Side-chain swaps in a minibinder against a HEAT repeat-containing protein

The target was a HEAT repeat-containing protein from Bacteroidota.

Target sequence: MTIEEVFWDKSIKAKGKVAMIGDWLVQRELTLEELMGYAERQKAIDKATCIEAIEYATKKDPSISDDYLMAYVIETLADDEPRVKWESAKVIGNIIQYYPEQVGAAIDALLLNIPGGGTVVRWACAYALAEILKLATDHNKLLVPKVKELCEQEEDNGVRNKYLAAFKKLKI

Starting binder sequence: QYSPGIQLLVRIFAIARALPGPEARRLFALYRMLTEIVARIQGRTVPEVFREVLAGVRERLEEEERRRQ

Backbone model:
């Protein structure tokens, strides 16, 4: 069964597509390049499902990732579709620890998406920023005060709690 | 406008994404090698180059969509 056949089959619900494609990535039966190439041909809804499958797979086994995937999800944070944005931010949080050279670019893209972002997008960006803070890189000198400002401005308790948990772990 | 190296990588990526799995994998392997060369020539990192290529791929798809009306 191919990616195209999964998406053509209207009897397969979105979560079923995510699990099927995500398991193919984990089992190395599908490459990230094949899925990214397919996703870039799709309209926003199906592109978001592809990225959610990547999120599913990287949560189960982050060793499937590479620096091309990290660059990809940093780019897709700029997509207009909120579901593409929040799944991209979640993938960043799942794998950023393995790509320290991309931390600066990831921070910039995440921070760009928080002003005016919907609650789920802000939550996913907060998750990713929290994972970055926990790495304790040199970026934290500027990032910590910025994230504290974001935390103070944040109206949603769930989003705020992602920041607060990271501060507690880092004792800041 | 993208540099000649970026334009080449955009075209290779666009071709590879339309191919069957085994052919796509070979062309993506070539893509990775060429990306390293372009990054070195331009004094940039591979991720920086790849992100610019993805932006170019998106622009190409949007242009193709407009031509189909």
């Amino acid at each position: 069964m191919t990616i195209e056949e999964v998406f053509w089959d209207k009897s397969i619900k979105a979560k079923g597509k995510v699990a099927m494609i995500g398991d193919w990535l984990v089992q190395r039966e599908l490459t990230l390049e094949e899925l990214m190439g397919y996703a870039e041909r799709q309209k926003a809804i199906d592109k978001a499902t592809c990225i959610e499958a990547i999120e599913y797979a990287t949560k189960k086994d982050p060793s499937i990732s590479d620096d091309y995937l990290m660059a990809y999800v940093i780019e897709t944070l700029a997509d207009d579709e909120p579901r593409v944005k929040w799944e991209s931010a979640k993938v960043i949080g799942n794998i950023i620890q393995y790509y320290p050279e991309q931390v600066g670019a990831a921070i910039d893209a995440l921070l760009l998406n928080i002003p005016g972002g919907g609650t789920v997008v802000r939550w996913a960006c907060a998750y990713a920023l929290a994972e970055i803070l926990k790495l304790a890189t040199d970026h934290n000198k500027l990032l910590v005060p910025k994230v504290k400002e974001l935390c103070e401005q944040e109206e949603d308790n769930g989003v705020r709690n992602k920041y607060l948990a990271a501060f507690k772990k880092l004792k800041i | 406008q993208y540099s000649p190296g970026i334009q080449l990588l955009v075209r290779i990526f666009a071709i590879a994404r339309a191919l069957p799995g085994p052919e796509a994998r070979r062309l993506f392997a070539l893509y990775r090698m060429l990306t390293e060369i372009v990054a070195r020539i331009q004094g940039r990192t591979v991720p920086e180059v790849f992100r610019e290529v993805l932006a170019g791929v998106r622009e190409r798809l949007e242009e193709e969509e407009r031509r189909r009306q």

Every structure and every effect on binding described here was predicted by computation, and none was measured.

1. We begin with R32I, in the binder's second helix, where the arginine formed salt bridges with target E33 and D66 and met target Y68 through packing and a backbone hydrogen bond. In the prediction, R32I appeared severely detrimental to binding. The model found no reliable placement for this design, probably because a short, uncharged isoleucine could not pair with the acidic residues. The starting binder remained the template, meaning the best design so far.

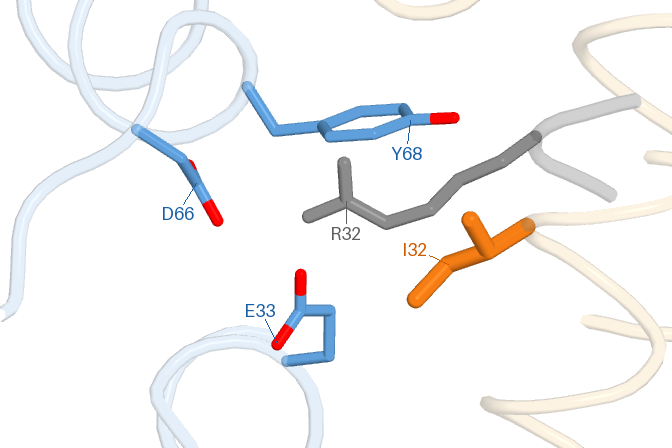
R32I beside target E33, D66 and Y68, with the old side chain in gray, the new one in orange and target residues in blue. Dashes in these pictures mark polar contacts in a single prediction; the description keeps to bonds found in a majority of the models.

2. F50I+L61F changed the third helix, where F50 rested against target Y68 and L61 against target E40. Built from the template, this design was predicted to be neither a stronger nor a weaker binder, and it was not kept. I50 touched target Y68 and A71, and F61 met target R41, while binder V46 and L54 lost contact with target Y68 and E75, respectively. Both hydrophobic replacements may have been tolerated, or their effects may have cancelled.

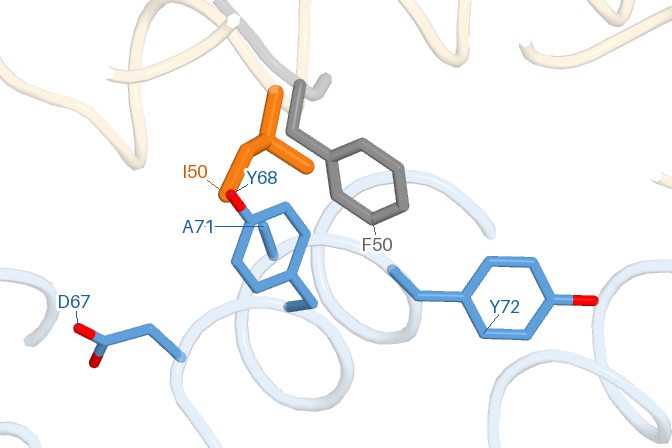
F50I among target D67, Y68, A71 and Y72.

3. Next came R25D+A55R. In the second helix, R25 lay against target T31 and formed a salt bridge with E34; in the third, A55 only grazed target E75. The binder with both swaps was expected to bind more avidly than the template, and it took over that role. R55 formed a salt bridge with target E75, whereas D25 sat near the like charge of target E34. Other contacts shifted, with binder F13 and R17 reaching target E40 and binder Y31 leaving target Y68. The new bridge plausibly outweighed the repulsion, although this design alone could not separate the swaps.

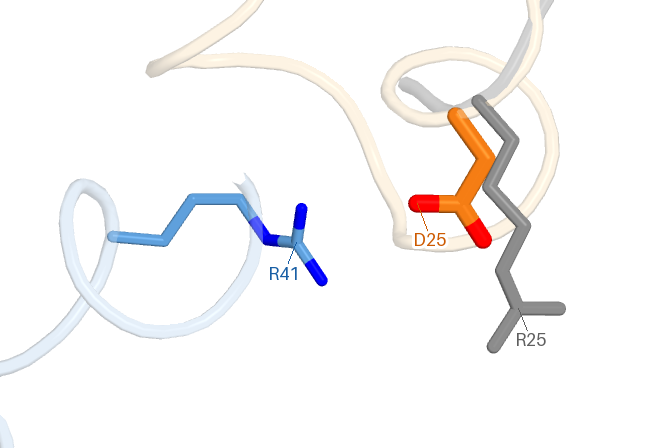
R25D with target R41, the old binder superimposed on the new pose.

4. F50W enlarged a third-helix ring that now lay against target Y68 and A71. Relative to the template, it was predicted to bind worse. Tryptophan kept both contacts and added a hydrogen bond to the backbone of target Y68, so the contacts did not explain the loss. Perhaps the larger ring was harder to accommodate.

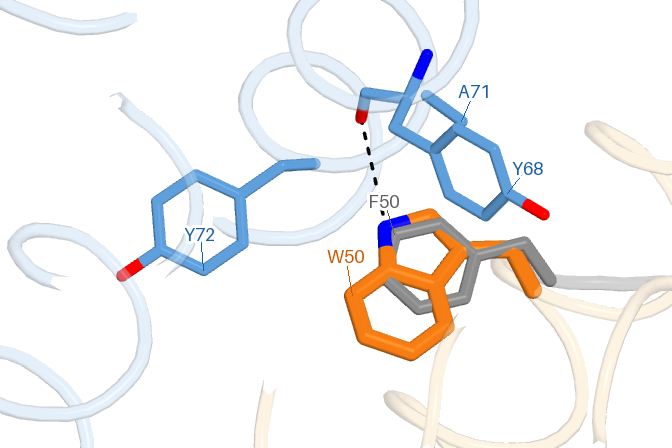
F50W next to target Y68, A71 and Y72.

5. L54Q replaced a third-helix leucine that nestled against target Y72 and E75. This design was computed to lose much of its affinity for the target. No trustworthy complex emerged, so there were no new contacts to inspect. A likely reading is that the tyrosine ring and the carbon stretch of the glutamate suited a nonpolar partner, whereas burying an amide is costly unless it finds hydrogen bonds.

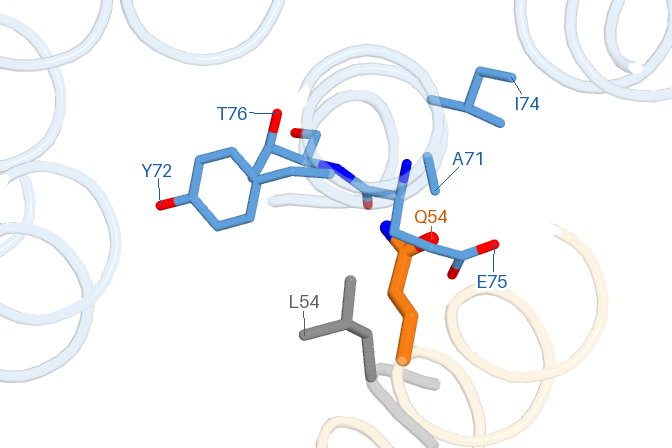
L54Q overlaid on the template's pose, near target A71, Y72, I74, E75 and T76.

6. R51K exchanged one positive side chain for another in the third helix, where the arginine ran along target A71 and I74 and hydrogen-bonded to Q102. In modelled binding, the design was badly impaired. It could not be positioned on the target with any certainty. Charge alone was apparently insufficient, and arginine's longer reach and flat, hydrogen-bonding tip probably mattered.

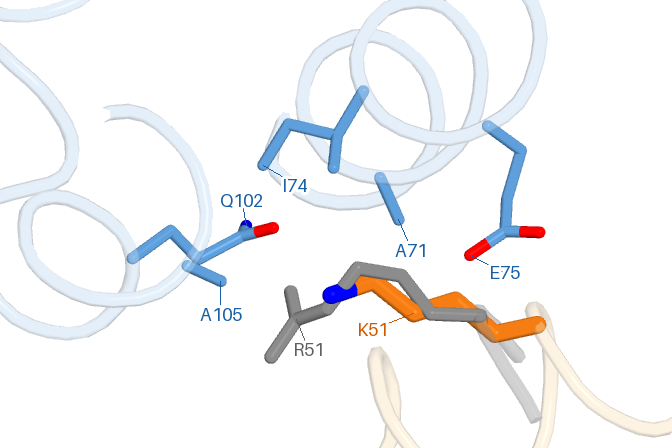
R51K with target A71, I74, E75, Q102 and A105.

7. F50L+L54D altered residues a turn apart on the third helix, with F50 touching target Y68 and A71, and L54 touching target Y72 and E75. The pair appeared highly detrimental to predicted binding. The model settled on no convincing arrangement. A negative aspartate in a nonpolar contact beside target E75 was the natural suspect, given L54Q, but F50L may have contributed.

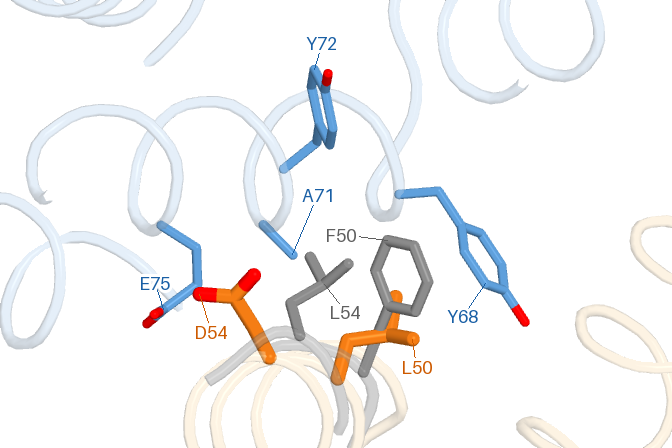
F50L+L54D placed on the template's pose, with target Y68, A71, Y72 and E75.

8. D25R returned arginine to the second-helix position where aspartate sat close to target E34. Made from the template, this design was the stronger binder in the prediction and became the new template. R25 packed against target E34, restored the salt bridge to it and hydrogen-bonded to the backbone of target E29. Among other shifts, binder T35 met target Y68, while binder F13 and R17 let go of target E40. Turning repulsion into attraction probably explained the gain. Because this design differed from the start only by A55R, it also isolated that swap as favorable.

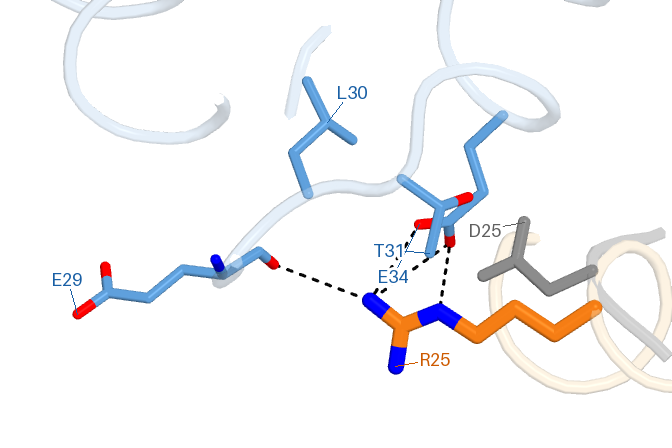
D25R near target E29, L30, T31 and E34, with the old binder superimposed on the new pose.

9. R58M removed the charge from a third-helix residue that just brushed target D79. The resulting binder was expected to bind less avidly than the template. Methionine made only glancing contact with target E40, E75 and T76, while binder P47 picked up target D67. In such acidic surroundings, arginine may have supplied useful attraction even without close packing.

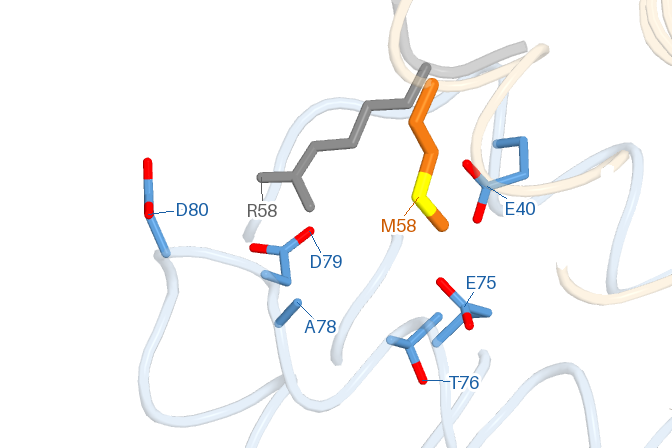
R58M amid target E40, E75, T76, A78, D79 and D80.

10. G21R+R32V changed the second helix, where G21 scarcely reached target E34, and R32 bridged to target E33 and D66 while leaning on Y68. Relative to the template, the pair was predicted to bind far worse. No dependable bound structure was obtained. As with R32I, losing the salt bridges was a plausible cause, though the share due to G21R remained unknown.

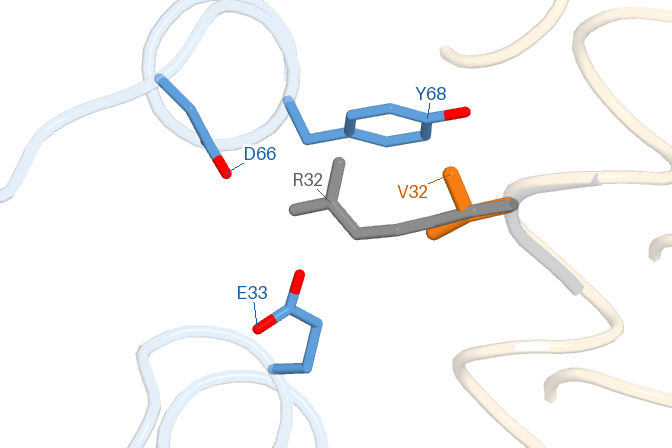
R32V overlaid on the template's pose, beside target E33, D66 and Y68.

11. T35W+P47R put larger side chains on two helices. T35, in the second, had touched target Y68, and P47, in the third, had touched target Q102. The design was computed to suffer a large loss of affinity. Its placement on the target was uncertain. Either bulky residue might have crowded the interface, and the blame could not be divided between them.

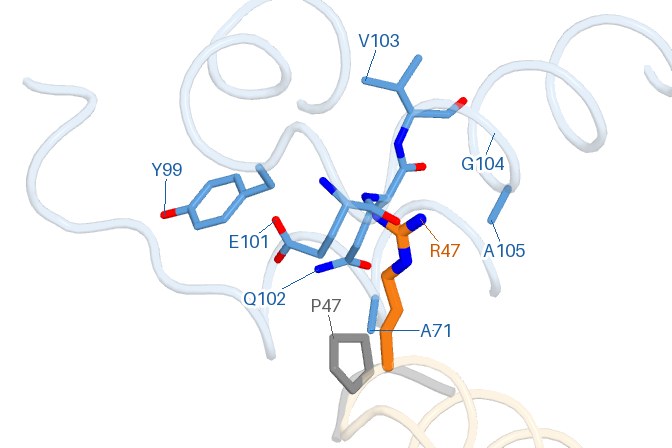
P47R placed on the template's pose, with target residues including A71, Y99, E101, Q102 and A105.

12. R32G removed the side chain that linked the second helix to target E33, D66 and Y68. As for predicted binding, this design was greatly impaired. Again, no credible complex resulted. Glycine can destabilize a helix, but the simplest explanation shared with the isoleucine and valine designs was the loss of arginine's charge and reach.

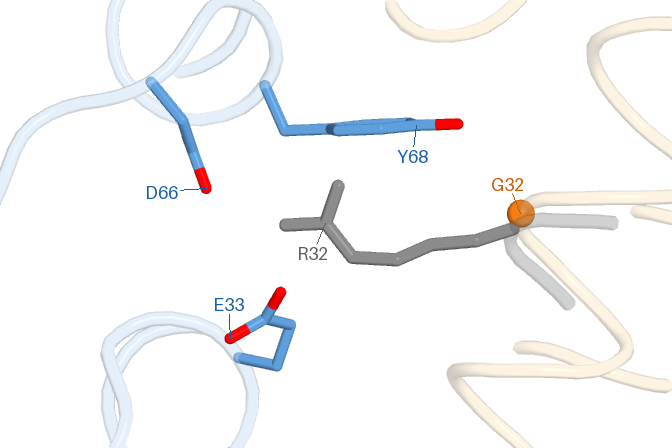
R32G with target E33, D66 and Y68.

13. P47F introduced an aromatic ring where the third-helix proline rested on target Q102. The swap appeared detrimental to modelled binding. F47 spread across target M70, A71, I74, Q102 and A105. Meanwhile, binder R51 gained a salt bridge with target E75 but lost its packing on I74 and its hydrogen bond to Q102. The ring seemed to have gained its contacts by displacing a more valuable neighbor.

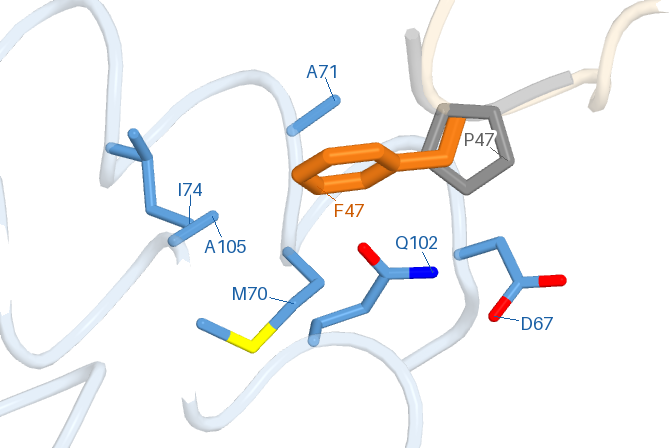
P47F among target D67, M70, A71, I74, Q102 and A105.

14. P47A replaced the same proline, next to target Q102, with alanine. Derived from the template, this design was predicted to bind about equally well, and the template stayed. A47 preserved the contact with target Q102. Taken with the larger replacements, this suggested that small size mattered more here than the proline ring itself.

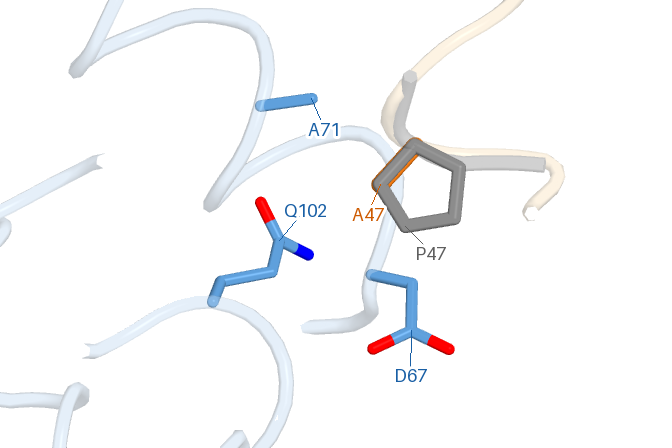
P47A beside target D67, A71 and Q102.

15. R17S shortened a first-helix residue that lay against target G37 and R41 and made a backbone hydrogen bond to R41. This binder was expected to bind far more avidly than the template, and it replaced it. Serine still touched target G37 and hydrogen-bonded to R41. Binder A14 gained a backbone hydrogen bond to target R41, while binder F13 and F50 reached target G37 and M36, respectively. Removing a bulky positive residue from beside the target's arginine probably eased repulsion and let the helices settle closer.

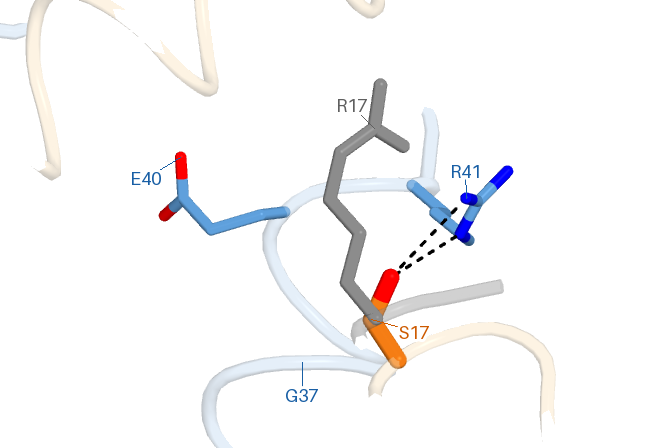
R17S with target G37, E40 and R41.

16. F28R put a positive charge where a second-helix phenylalanine lay against target E33. Relative to the template, it was predicted to bind worse and was set aside. R28 touched target T31 and E33 without forming a salt bridge. Binder R25 lost its packing against target T31 and E34, and binder A14 lost its hydrogen bond to target R41. Another arginine between binder R25 and R32 may have disturbed its neighbors while adding little attraction.

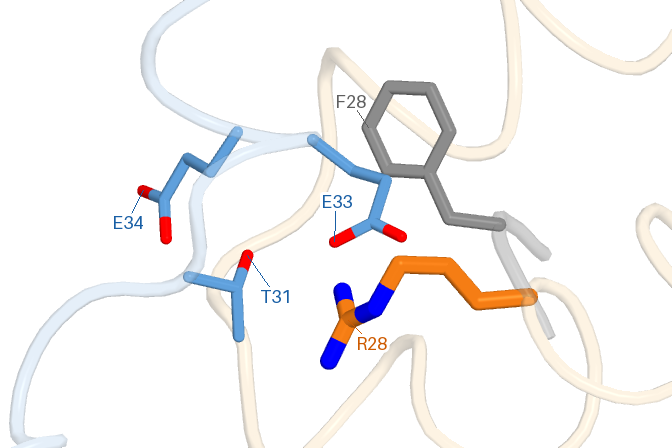
F28R near target T31, E33 and E34.

The best design overall was number 15, which carried R17S+A55R and was predicted to bind far better than the starting binder, with a confidently modelled interface.

Final binder sequence: QYSPGIQLLVRIFAIASALPGPEARRLFALYRMLTEIVARIQGRTVPEVFREVLRGVRERLEEEERRRQ

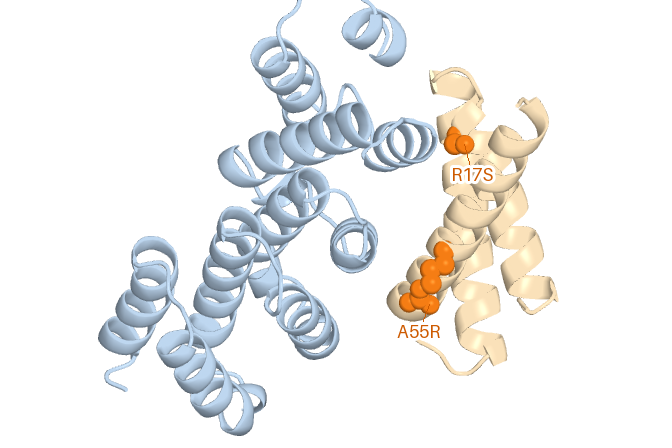
The whole final complex, with the target in pale blue, the binder in pale orange and the side chains changed by R17S+A55R as orange spheres.

So what did this target want from a binder? The predictions favored arginines facing its acidic residues: binder R32 at target E33 and D66, R25 at target E34, R55 at target E75, and R58 at target D79, a salt bridge in the final model. They also favored arginine over lysine at binder position 51, for packing and a hydrogen bond to target Q102. Opposite target G37 and the positive R41, however, they preferred a small, neutral serine at position 17.

Alongside these polar contacts, the predictions favored hydrophobic residues of suitable size: binder L54 against target Y72 and E75, F28 against target E33, and F50 against target M36 and Y68. Isoleucine seemed tolerable at position 50, though it was seen only with L61F, and position 47 suited proline or alanine. The changes they argued against were replacing binder R32 or R51, making position 54 polar, enlarging 47 or 50, removing the positive charge at 25 or 58, and placing arginine at 17 or 28.